Designing a nanobody against Pseudovibrio nucleoside 2-deoxyribosyltransferase

The target was nucleoside 2-deoxyribosyltransferase from Pseudovibrio.

Target sequence: MARILIAPTTSKSVKDKLSKLLRDENHAVIDSNKNALDWSDVDPAYSNWTPQEAMSSLLEDTAVKSAYADLERDMRSADACLLFFPASQDAALMAGWFVAHQKNVVGVVSGNGNLPTLAFMTTDLCLNVDEVVEAFSGR

Starting nanobody, numbered sequentially along the chain: QVQLVESGGGLVQAGGSLRLSCAASGSTYRILFTGWYRQAPGKQRELVAAILSGGRKLYADSVKGRFTLSRDNAKNTVYLQMNSLKPEDTAVYYCNVVLYEDYWGQGTQVTVSS

Backbone model:
């Protein structure tokens, strides 16, 4: 019914469980992590990069370019993204991209911290994963 | 913040049954998933079964109809009843809970002899 991209999560196991849950409900789940970039493979010292070094990597490295092309293709093919709060910078940027392209964003609150004000940009905000099924109902 | 205590593994003949238990303690509110993974030698860890906070259950296709997950909320304990065991079910079984991040048990060995 829907093609769903799961944004980066701190828990690796949550992607397995969400994929099973959503596929059992007849949704397609896009596996964007198949060729995910490991920055330490690009440069073991990446955590110490100056902004100029990080910029040069984005503009020049073939693996970085390929990783972004794969991600952009996945985002364009998806109807919705699903993310957890608190969100990483990449997950938040992805959600913003979906909102800007008038695609659905479903958020799940998984921590005890304050939500960012921009969480109101989500199409649906769930208190638990059980509600995620309802958020994609009829989509 | 969450401690997981697993029990119930062991050696069993093919066709037999085992019941695994996983008791959670610590900060357990807002658990999103509780469940079981398994890992056989030389293979990747795979999802076996999970239960959502609202009671919905998920099963790997390879175990549907043979394994049953249940939860005792008063004890914060999840049980995996494994029936009709096959040699292919031999693995270390890990309890897992997800809040924001993963918490894992130490693993319990299940060995199914032919």
């Amino acid at each position: 019914m829907a093609r769903i991209l799961i944004a980066p999560t701190t828990s690796k196991s949550v992607k397995d469980k969400l994929s099973k849950l959503l596929r059992d409900e007849n949704h397609a789940v896009i596996d964007s992590n198949k060729n995910a970039l490991d920055w330490s493979d690009v440069d073991p010292a990446y955590s110490n990069w100056t902004p100029q070094e990080a910029m040069s990597s984005l503009l020049e490295d073939t693996a970085v370019k390929s990783a972004y092309a794969d991600l952009e293709r996945d985002m364009r093919s998806a109807d919705a993204c699903l993310l957890f709060f608190p969100a990483s910078q990449d997950a938040a940027l992805m959600a913003g991209w979906f909102v800007a392209h008038q695609k659905n964003v479903v958020g799940v609150v998984s921590g005890n911290g304050n939500l960012p004000t921009l969480a109101f940009m989500t199409t649906d905000l769930c208190l638990n994963v059980d509600e995620v099924v309802e958020a994609f109902s009829g989509r | 913040q969450v401690q997981l205590v697993e029990s119930g593994g062991g050696l069993v003949q093919a066709g037999g049954s085992l019941r695994l238990s996983c008791a959670a303690s610590g900060s357990t509110y807002r658990i999103l998933f509780t469940g079981w993974y398994r890992q056989a030698p030389g293979k990747q860890r795979e999802l076996v079964a999970a239960i959502l906070s609202g009671g919905r259950k998920l099963y790997a296709d390879s175990v549907k109809g043979r394994f049953t997950l249940s939860r005792d909320n008063a004890k914060n304990t999840v049980y995996l009843q494994m029936n009709s065991l096959k040699p292919e079910d031999t693995a270390v079984y890990y309890c897992n809970v997800v809040l924001y991040e993963d918490y894992w048990g130490q693993g319990t060995q299940v060995t199914v002899s032919s």

All structures and binding outcomes here were computed predictions, not measurements.

1. Leu32 to Tyr in CDR1, with Leu52 to Lys in CDR2, was predicted to impair binding. The pair replaced aliphatic side chains with an aromatic ring and a positive charge. Neither this variant nor the starting design could be placed reliably on the target, so contacts could not explain the result. The starting design remained the template, meaning the best design so far, on which the next variant was built.

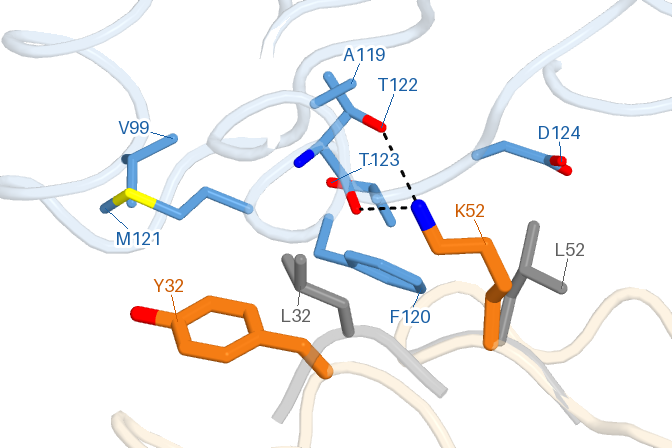
Leu32 to Tyr and Leu52 to Lys near target Phe120, Met121 and Asp124, with the old binder laid onto the new pose (old side chains gray, new ones orange, target residues blue). Throughout, dashed lines are the polar contacts of just the one model drawn; the text counts only contacts that most of the models share.

2. Val98 to Thr and Leu99 to Glu, both in CDR3, were predicted to impair binding. They made a hydrophobic stretch more polar and added a negative charge, but without a dependable model of the complex the cause stayed unknown. Both were dropped.

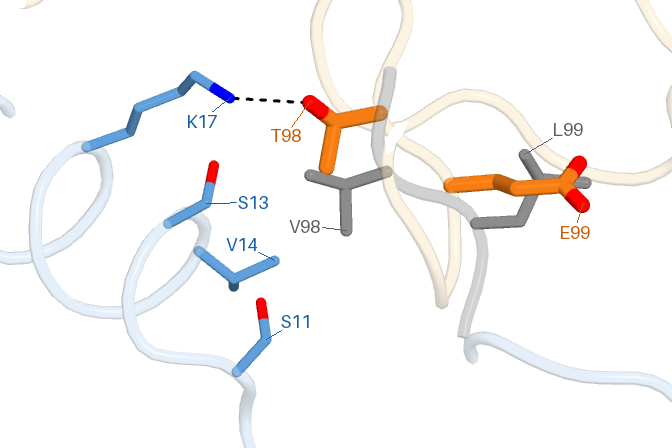
Val98 to Thr and Leu99 to Glu beside target Ser11, Ser13, Val14 and Lys17.

3. Changing Tyr29 to Ile in CDR1 and Leu58 to Ala in CDR2 impaired predicted binding. Both substitutions removed side-chain bulk. The nanobody's placement was still uncertain, so no particular contact could be blamed, and the template stood.

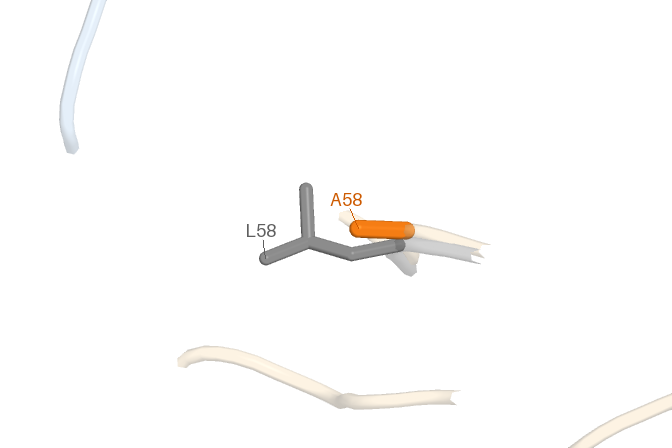
Leu58 to Ala, with the old binder laid onto the new pose and no target residue near enough to draw.

4. For Arg30 to Ile in CDR1 with Tyr59 to Ser in CDR2, the prediction was impaired binding. This variant gave up a positive charge and an aromatic ring, again with no trustworthy interface to interpret. Neither substitution was kept.

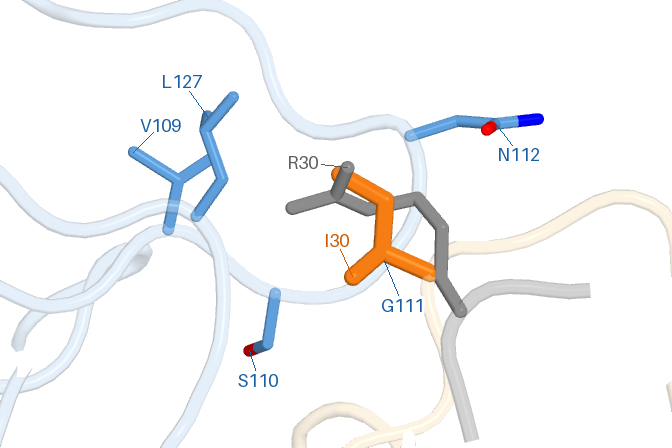
Arg30 to Ile beside target Val109, Gly111, Asn112 and Leu127.

5. Arg56 to Tyr and Tyr59 to Phe, both in CDR2, were predicted to improve binding. The complex now had a well-defined model. Tyr56 rested against target Leu21, hydrogen-bonded to target Glu25 and made a backbone hydrogen bond with target Asp130. Tyrosine can suit such a mixed surface, offering a ring to the leucine and a hydroxyl to the carboxylate. Phe59 only grazed target Lys20, but because the substitutions came together, neither could take the credit alone. This variant became the template.

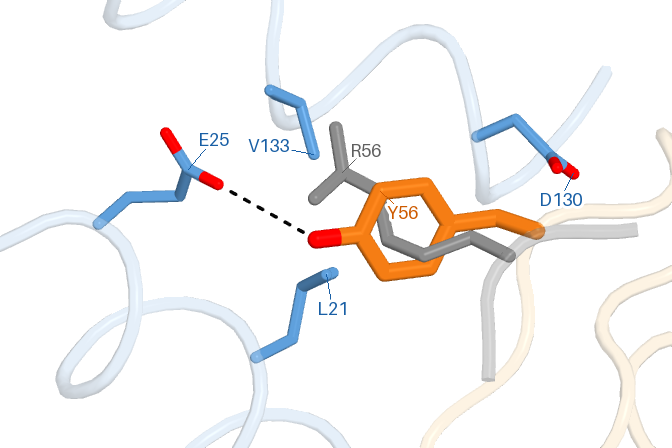
Arg56 to Tyr among target Leu21, Glu25, Asp130 and Val133.

6. In CDR3, Val98 to Leu with Leu99 to Gly was predicted to impair binding severely. In the template, Val98 sat against target Val14 on a helix, while Leu99 just brushed target Ser110. The variant no longer docked convincingly and was discarded. The longer leucine may have crowded the helix, or glycine may have made the loop too flexible.

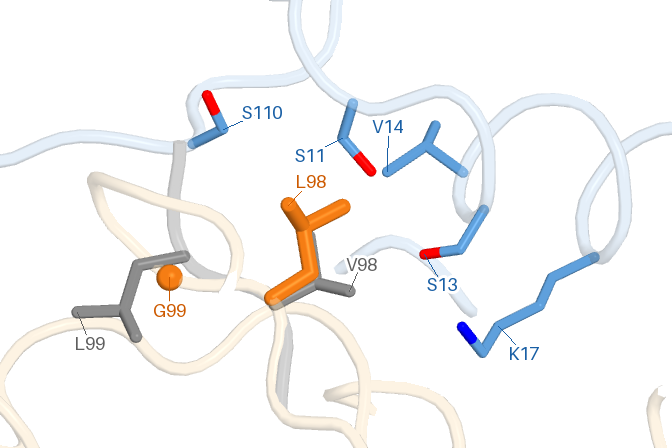
Val98 to Leu and Leu99 to Gly, laid onto the template's pose near target Val14, Lys17 and Ser110.

7. Tyr29 to Val in CDR1 plus Asp102 to His in CDR3 greatly impaired predicted binding. Tyr29 had lain against target Asn112, and Asp102 had hydrogen-bonded to target Ser11 and Ser13. No reliable complex remained. Histidine is a poor stand-in for a compact carboxylate that accepts hydrogen bonds from serines, although losing the tyrosine ring could also have mattered. The template was unchanged.

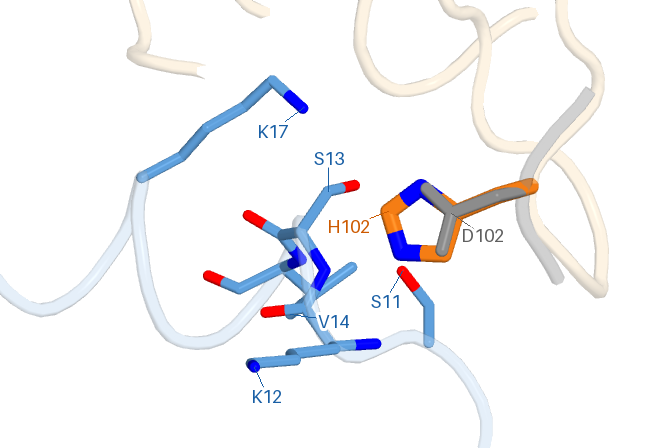
Asp102 to His, laid onto the template's pose beside target Ser11, Lys12 and Ser13.

8. Leu52 to Thr in CDR2 and Leu99 to Ile in CDR3 were predicted to improve binding greatly. Leu52 had pressed against target Val129 and Asp130, offering only hydrocarbon to an acidic residue. Thr52 kept the valine contact and added a hydrogen bond to the aspartate, a natural fit for a side chain with both a methyl and a hydroxyl. Ile99, like the leucine, hardly reached target Ser110. Elsewhere, binder Phe33 traded contact with target Leu18 for Leu21, and binder Gly55 and Tyr56 lost backbone hydrogen bonds to target Asp130. Thr52 offered the clearer chemical explanation, but it was not tested alone. Both substitutions entered the template.

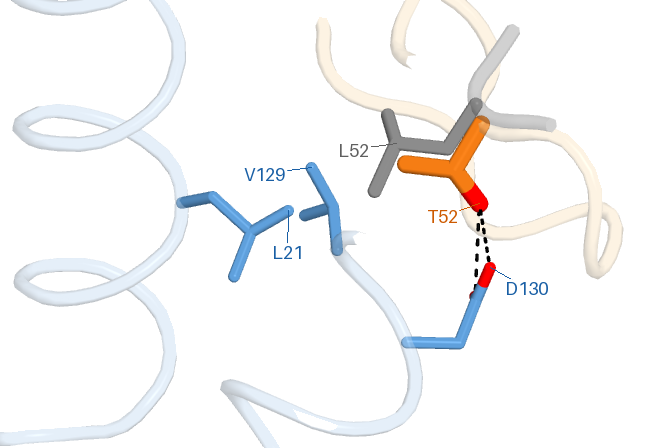
Leu52 to Thr beside target Leu21, Val129 and Asp130.

9. With Phe59 to Asn in CDR2 and Tyr100 to Gln in CDR3, binding was predicted to be impaired. In this template Phe59 made a backbone hydrogen bond with target Lys20, which Asn59 merely skimmed. Tyr100 had covered target Thr10 and Pro86 and hydrogen-bonded to the threonine, whereas Gln100 lay against target Gly111. Binder Tyr56 gained contacts with target Asp130, Val133 and Glu134, but binder Leu32 lost target Phe84, and binder Phe33 lost target Val14 and Leu21. The lost nonpolar packing plausibly outweighed the gains, and the variant was set aside.

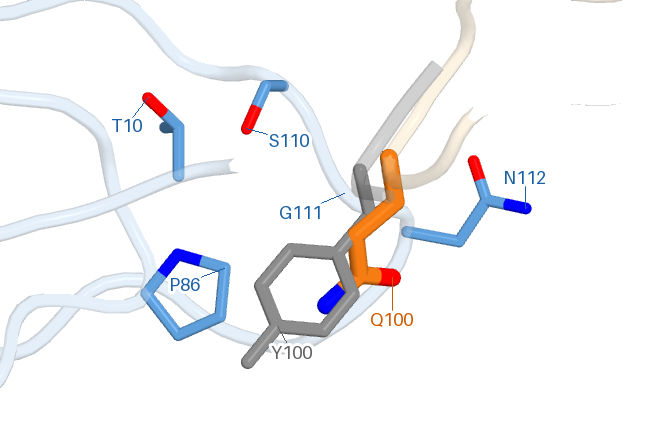
Tyr100 to Gln among target Thr10, Pro86, Ser110 and Gly111.

10. Tyr56 to Arg in CDR2, restoring the starting residue, together with Tyr100 to Val in CDR3, was predicted to improve binding. Where Tyr56 had engaged target Leu21 and Glu25, Arg56 lay along target Asp130 and Val133 and formed salt bridges with Asp130 and Glu134. Its long, positively charged side chain appeared well matched to that acidic helix. Val100 gave up the hydrogen bond to target Thr10 but still nestled against Thr10 and Pro86, and now Ser110 too, suggesting that a compact nonpolar group sufficed there. Binder Arg30 also gained a hydrogen bond to the backbone of target Leu127. The substitutions' effects could not be separated, and both were carried forward.

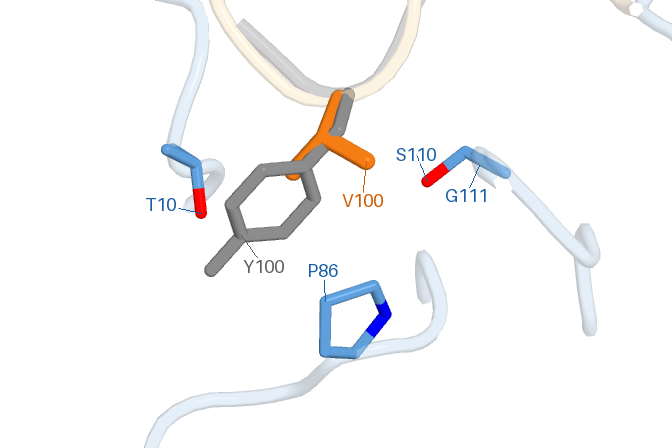
Tyr100 to Val among target Thr10, Pro86, Ser110 and Gly111.

11. Gly54 to Ser in CDR2 with Asp102 to Lys in CDR3 was predicted to impair binding sharply. The backbone of Gly54 had hydrogen-bonded to target Asp130. Asp102 had bonded to target Ser11 and Ser13 and to the backbone of Lys12 and Ser13, at the start of a helix. Exposed backbone NH groups at such sites favor a negative charge, so lysine was probably a mismatch, though serine might also have strained CDR2. The variant had no credible binding mode and was not kept.

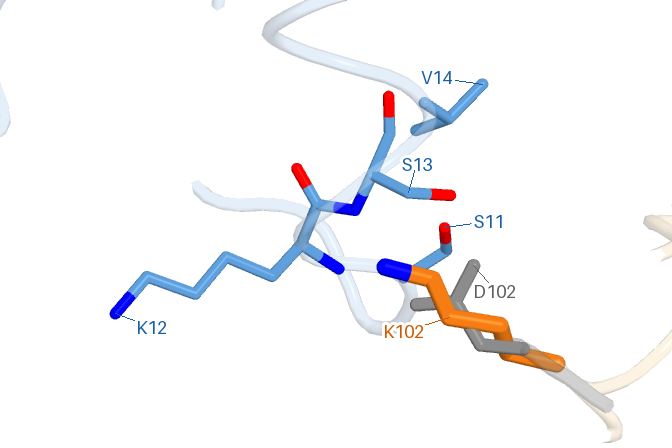
Asp102 to Lys, laid onto the template's pose beside target Ser11, Lys12, Ser13 and Val14.

12. The adjacent CDR2 substitutions Gly55 to His and Arg56 to Tyr impaired modeled binding. His55 made a backbone hydrogen bond with target Asp130, which the glycine had scarcely contacted. Tyr56 leaned on target Leu21, Asp130 and Val133 and hydrogen-bonded to Glu134, but the salt bridges were gone. Binder Arg30 also lost its bonds to the backbone of target Val109 and Leu127, and binder Leu32 shifted from target Phe84 to Val14 and Val129. The result was consistent with a preference for positive charge at position 56, although His55 could have contributed. The template stood.

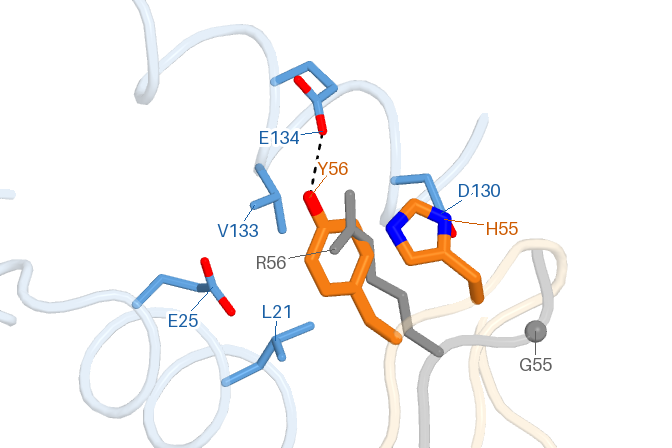
Gly55 to His and Arg56 to Tyr near target Leu21, Asp130, Val133 and Glu134.

13. Phe59 to Tyr in CDR2 and Asp102 to Asn in CDR3 were predicted to impair binding heavily. Phe59 had made only glancing contact with target Lys20, whereas Asp102 held the hydrogen-bond network at target Ser11 through Ser13. Asparagine has nearly the shape of aspartate, so the loss of a well-defined complex hinted that the charge itself mattered. However, no design with Tyr59 had docked reliably, so the added hydroxyl could not be ruled out. Both were dropped.

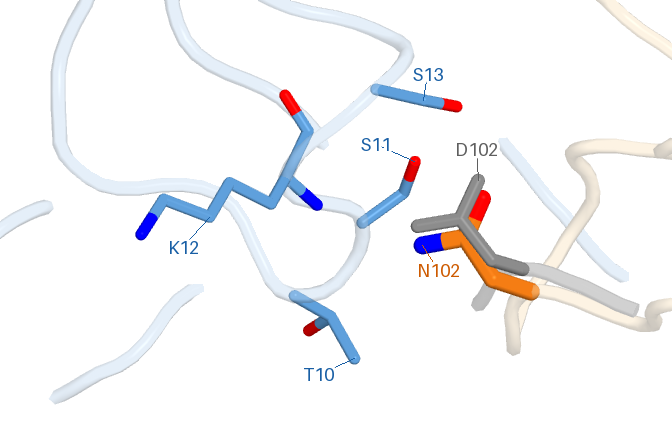
Asp102 to Asn, laid onto the template's pose beside target Thr10, Ser11, Lys12 and Ser13.

14. Pairing Tyr29 to Leu in CDR1 with Val98 to Thr in CDR3 was predicted to impair binding. Leu29 found no lasting partner, where the tyrosine had met target Asn112. Thr98 preserved valine's contact with target Val14 and added a hydrogen bond to target Lys17. Meanwhile, binder Arg30 lost its bond to the target Leu127 backbone, binder Phe33 lost target Val14, and binder Leu32 exchanged target Phe84 for Val14 and Val129. The new hydrogen bond apparently did not repay these losses, and the template was retained.

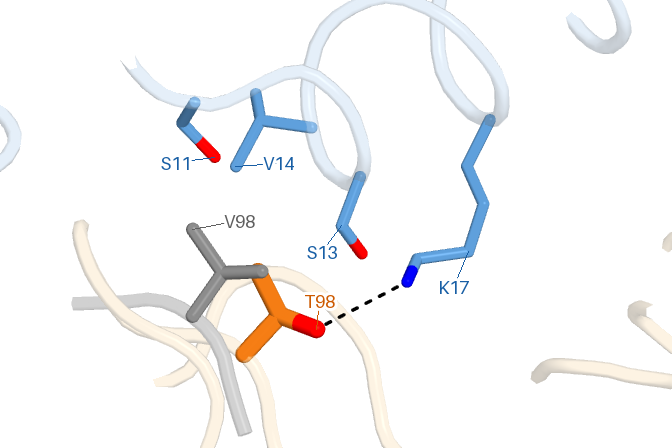
Val98 to Thr beside target Ser11, Ser13, Val14 and Lys17.

15. Arg30 to Met in CDR1 and Arg56 to Asn in CDR2 strongly impaired predicted binding. Methionine's side chain could not donate the hydrogen bonds that Arg30 had made to the backbone of target Val109, Gly111 and Leu127. Short, neutral asparagine could not reproduce the salt bridges from Arg56 to target Asp130 and Glu134. Either loss might explain why the nanobody's placement became uncertain, and both arginines stayed in the template.

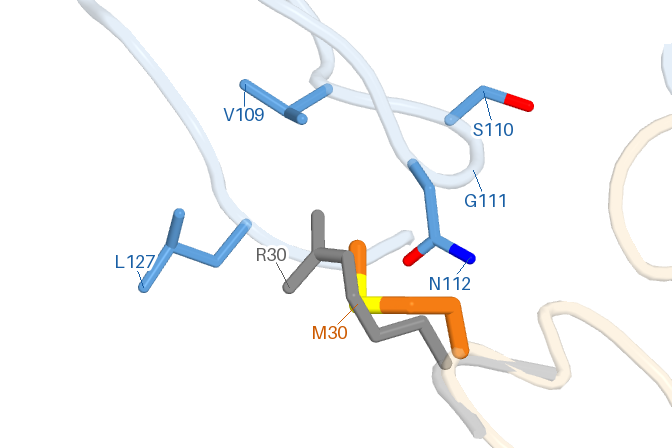
Arg30 to Met beside target Val109, Gly111 and Leu127.

16. Within CDR1, Tyr29 to Phe and Phe33 to Tyr were predicted to impair binding severely. Tyr29 had rested on target Asn112, and Phe33 had sat among target Val14, Lys17, Leu21 and Val129. A hydroxyl in that largely nonpolar site may have been crowded or left without a partner. With no dependable structure for the variant and position 29 also changed, this remained an inference. Neither substitution was adopted.

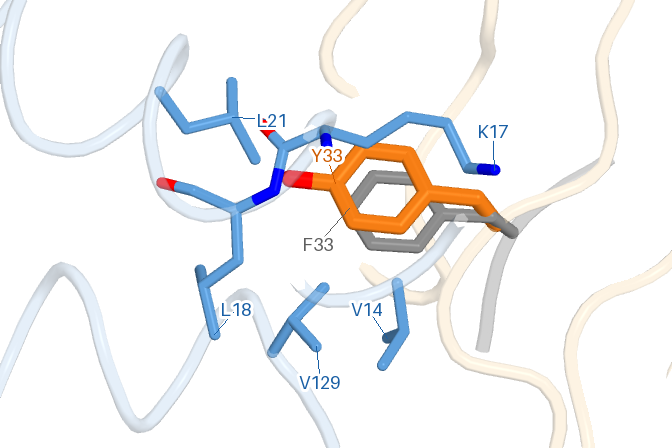
Phe33 to Tyr, laid onto the template's pose among target Val14, Lys17, Leu18, Leu21 and Val129.

17. For Arg30 to Lys in CDR1 with Asp102 to Leu in CDR3, the prediction was greatly impaired binding. Lysine kept the charge but lacked the broad guanidinium group with which arginine could span the backbone of target Val109, Gly111 and Leu127. Leucine's side chain offered no hydrogen bonds to target Ser11 through Ser13. Both polar anchors may have suffered, as no convincing complex emerged, and the variant was discarded.

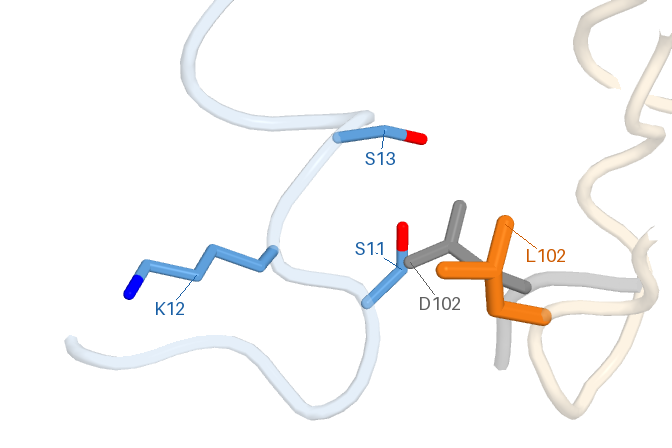
Asp102 to Leu, laid onto the template's pose beside target Ser11, Lys12 and Ser13.

18. Leu32 to Asn in CDR1 plus Val100 to Ala in CDR3 was predicted to impair binding by a wide margin. Leu32 had contacted target Phe84, while Asn32 instead touched target Val129 and hydrogen-bonded to its backbone. Ala100 only brushed target Ser11 and Ser110, giving up valine's fit against target Thr10, Pro86 and Ser110. Binder Arg30 lost its bond to the target Gly111 backbone, binder Arg56 its packing against target Asp130, and binder Asn96 its bond to target Ser13. Removing nonpolar bulk seemed to loosen the wider interface, and the template stayed as it was.

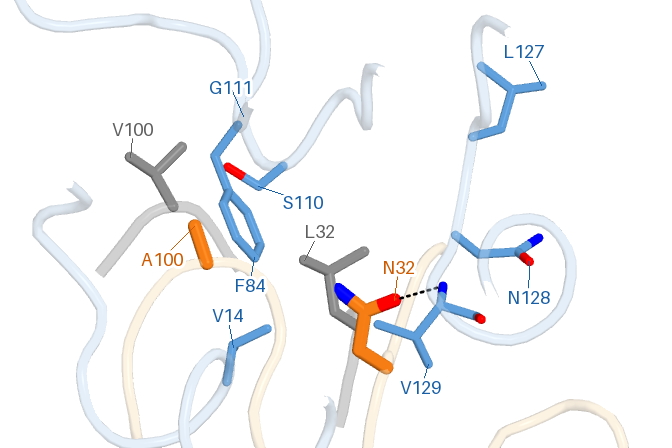
Leu32 to Asn and Val100 to Ala near target Phe84, Ser110 and Val129.

The best design overall was variant 10, predicted to bind far better than the starting nanobody. It carried Leu52 to Thr, Tyr59 to Phe, Leu99 to Ile and Tyr100 to Val, with position 56 back at arginine.

Final sequence: QVQLVESGGGLVQAGGSLRLSCAASGSTYRILFTGWYRQAPGKQRELVAAITSGGRKLFADSVKGRFTLSRDNAKNTVYLQMNSLKPEDTAVYYCNVVIVEDYWGQGTQVTVSS

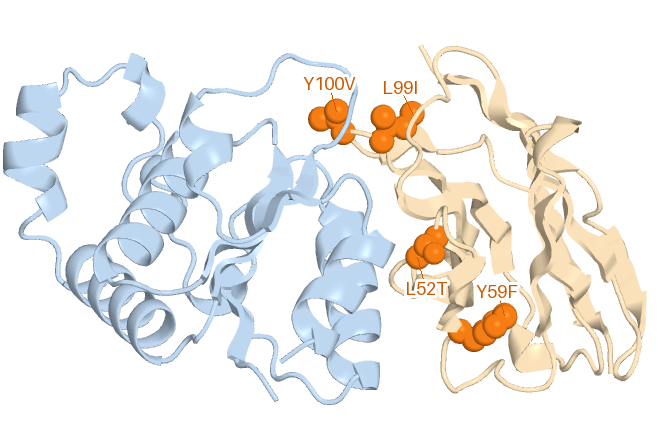
The final complex, with the target pale blue, the binder pale orange and the side chains that differ from the start as orange spheres.

For this target, the predictions favored a nonpolar center flanked by specific polar anchors, though paired substitutions left each position's role an inference. The center used binder Phe33 against target Val14, Lys17, Leu21 and Val129. Aliphatic side chains supported it: Leu32 on target Phe84, Val98 on target Val14, and Val100 on target Thr10 and Pro86. Binder Tyr37, Leu47, Ala50, Leu58 and Asn96 surrounded target Lys17, and binder Tyr29 covered target Asn112. Phe59 and Ile99 arrived in improved variants, but their sparse contacts did not establish a role.

The favored binder anchors were an aspartate at 102 for the target's Ser11 through Ser13, an arginine at 30 for the backbone of target Val109, Gly111 and Leu127, and a CDR2 suited to the acidic helix. That meant hydrogen bonds to target Asp130 from the small hydroxyl side chains of Thr52 and Ser53 and the backbone of Gly54, with Arg56 bridging to target Asp130 and Glu134. The predictions argued against replacing binder Asp102 or Arg30, even conservatively, adding a hydroxyl to Phe33, or trading the nonpolar packing at positions 32 and 100 for tiny or strongly polar side chains.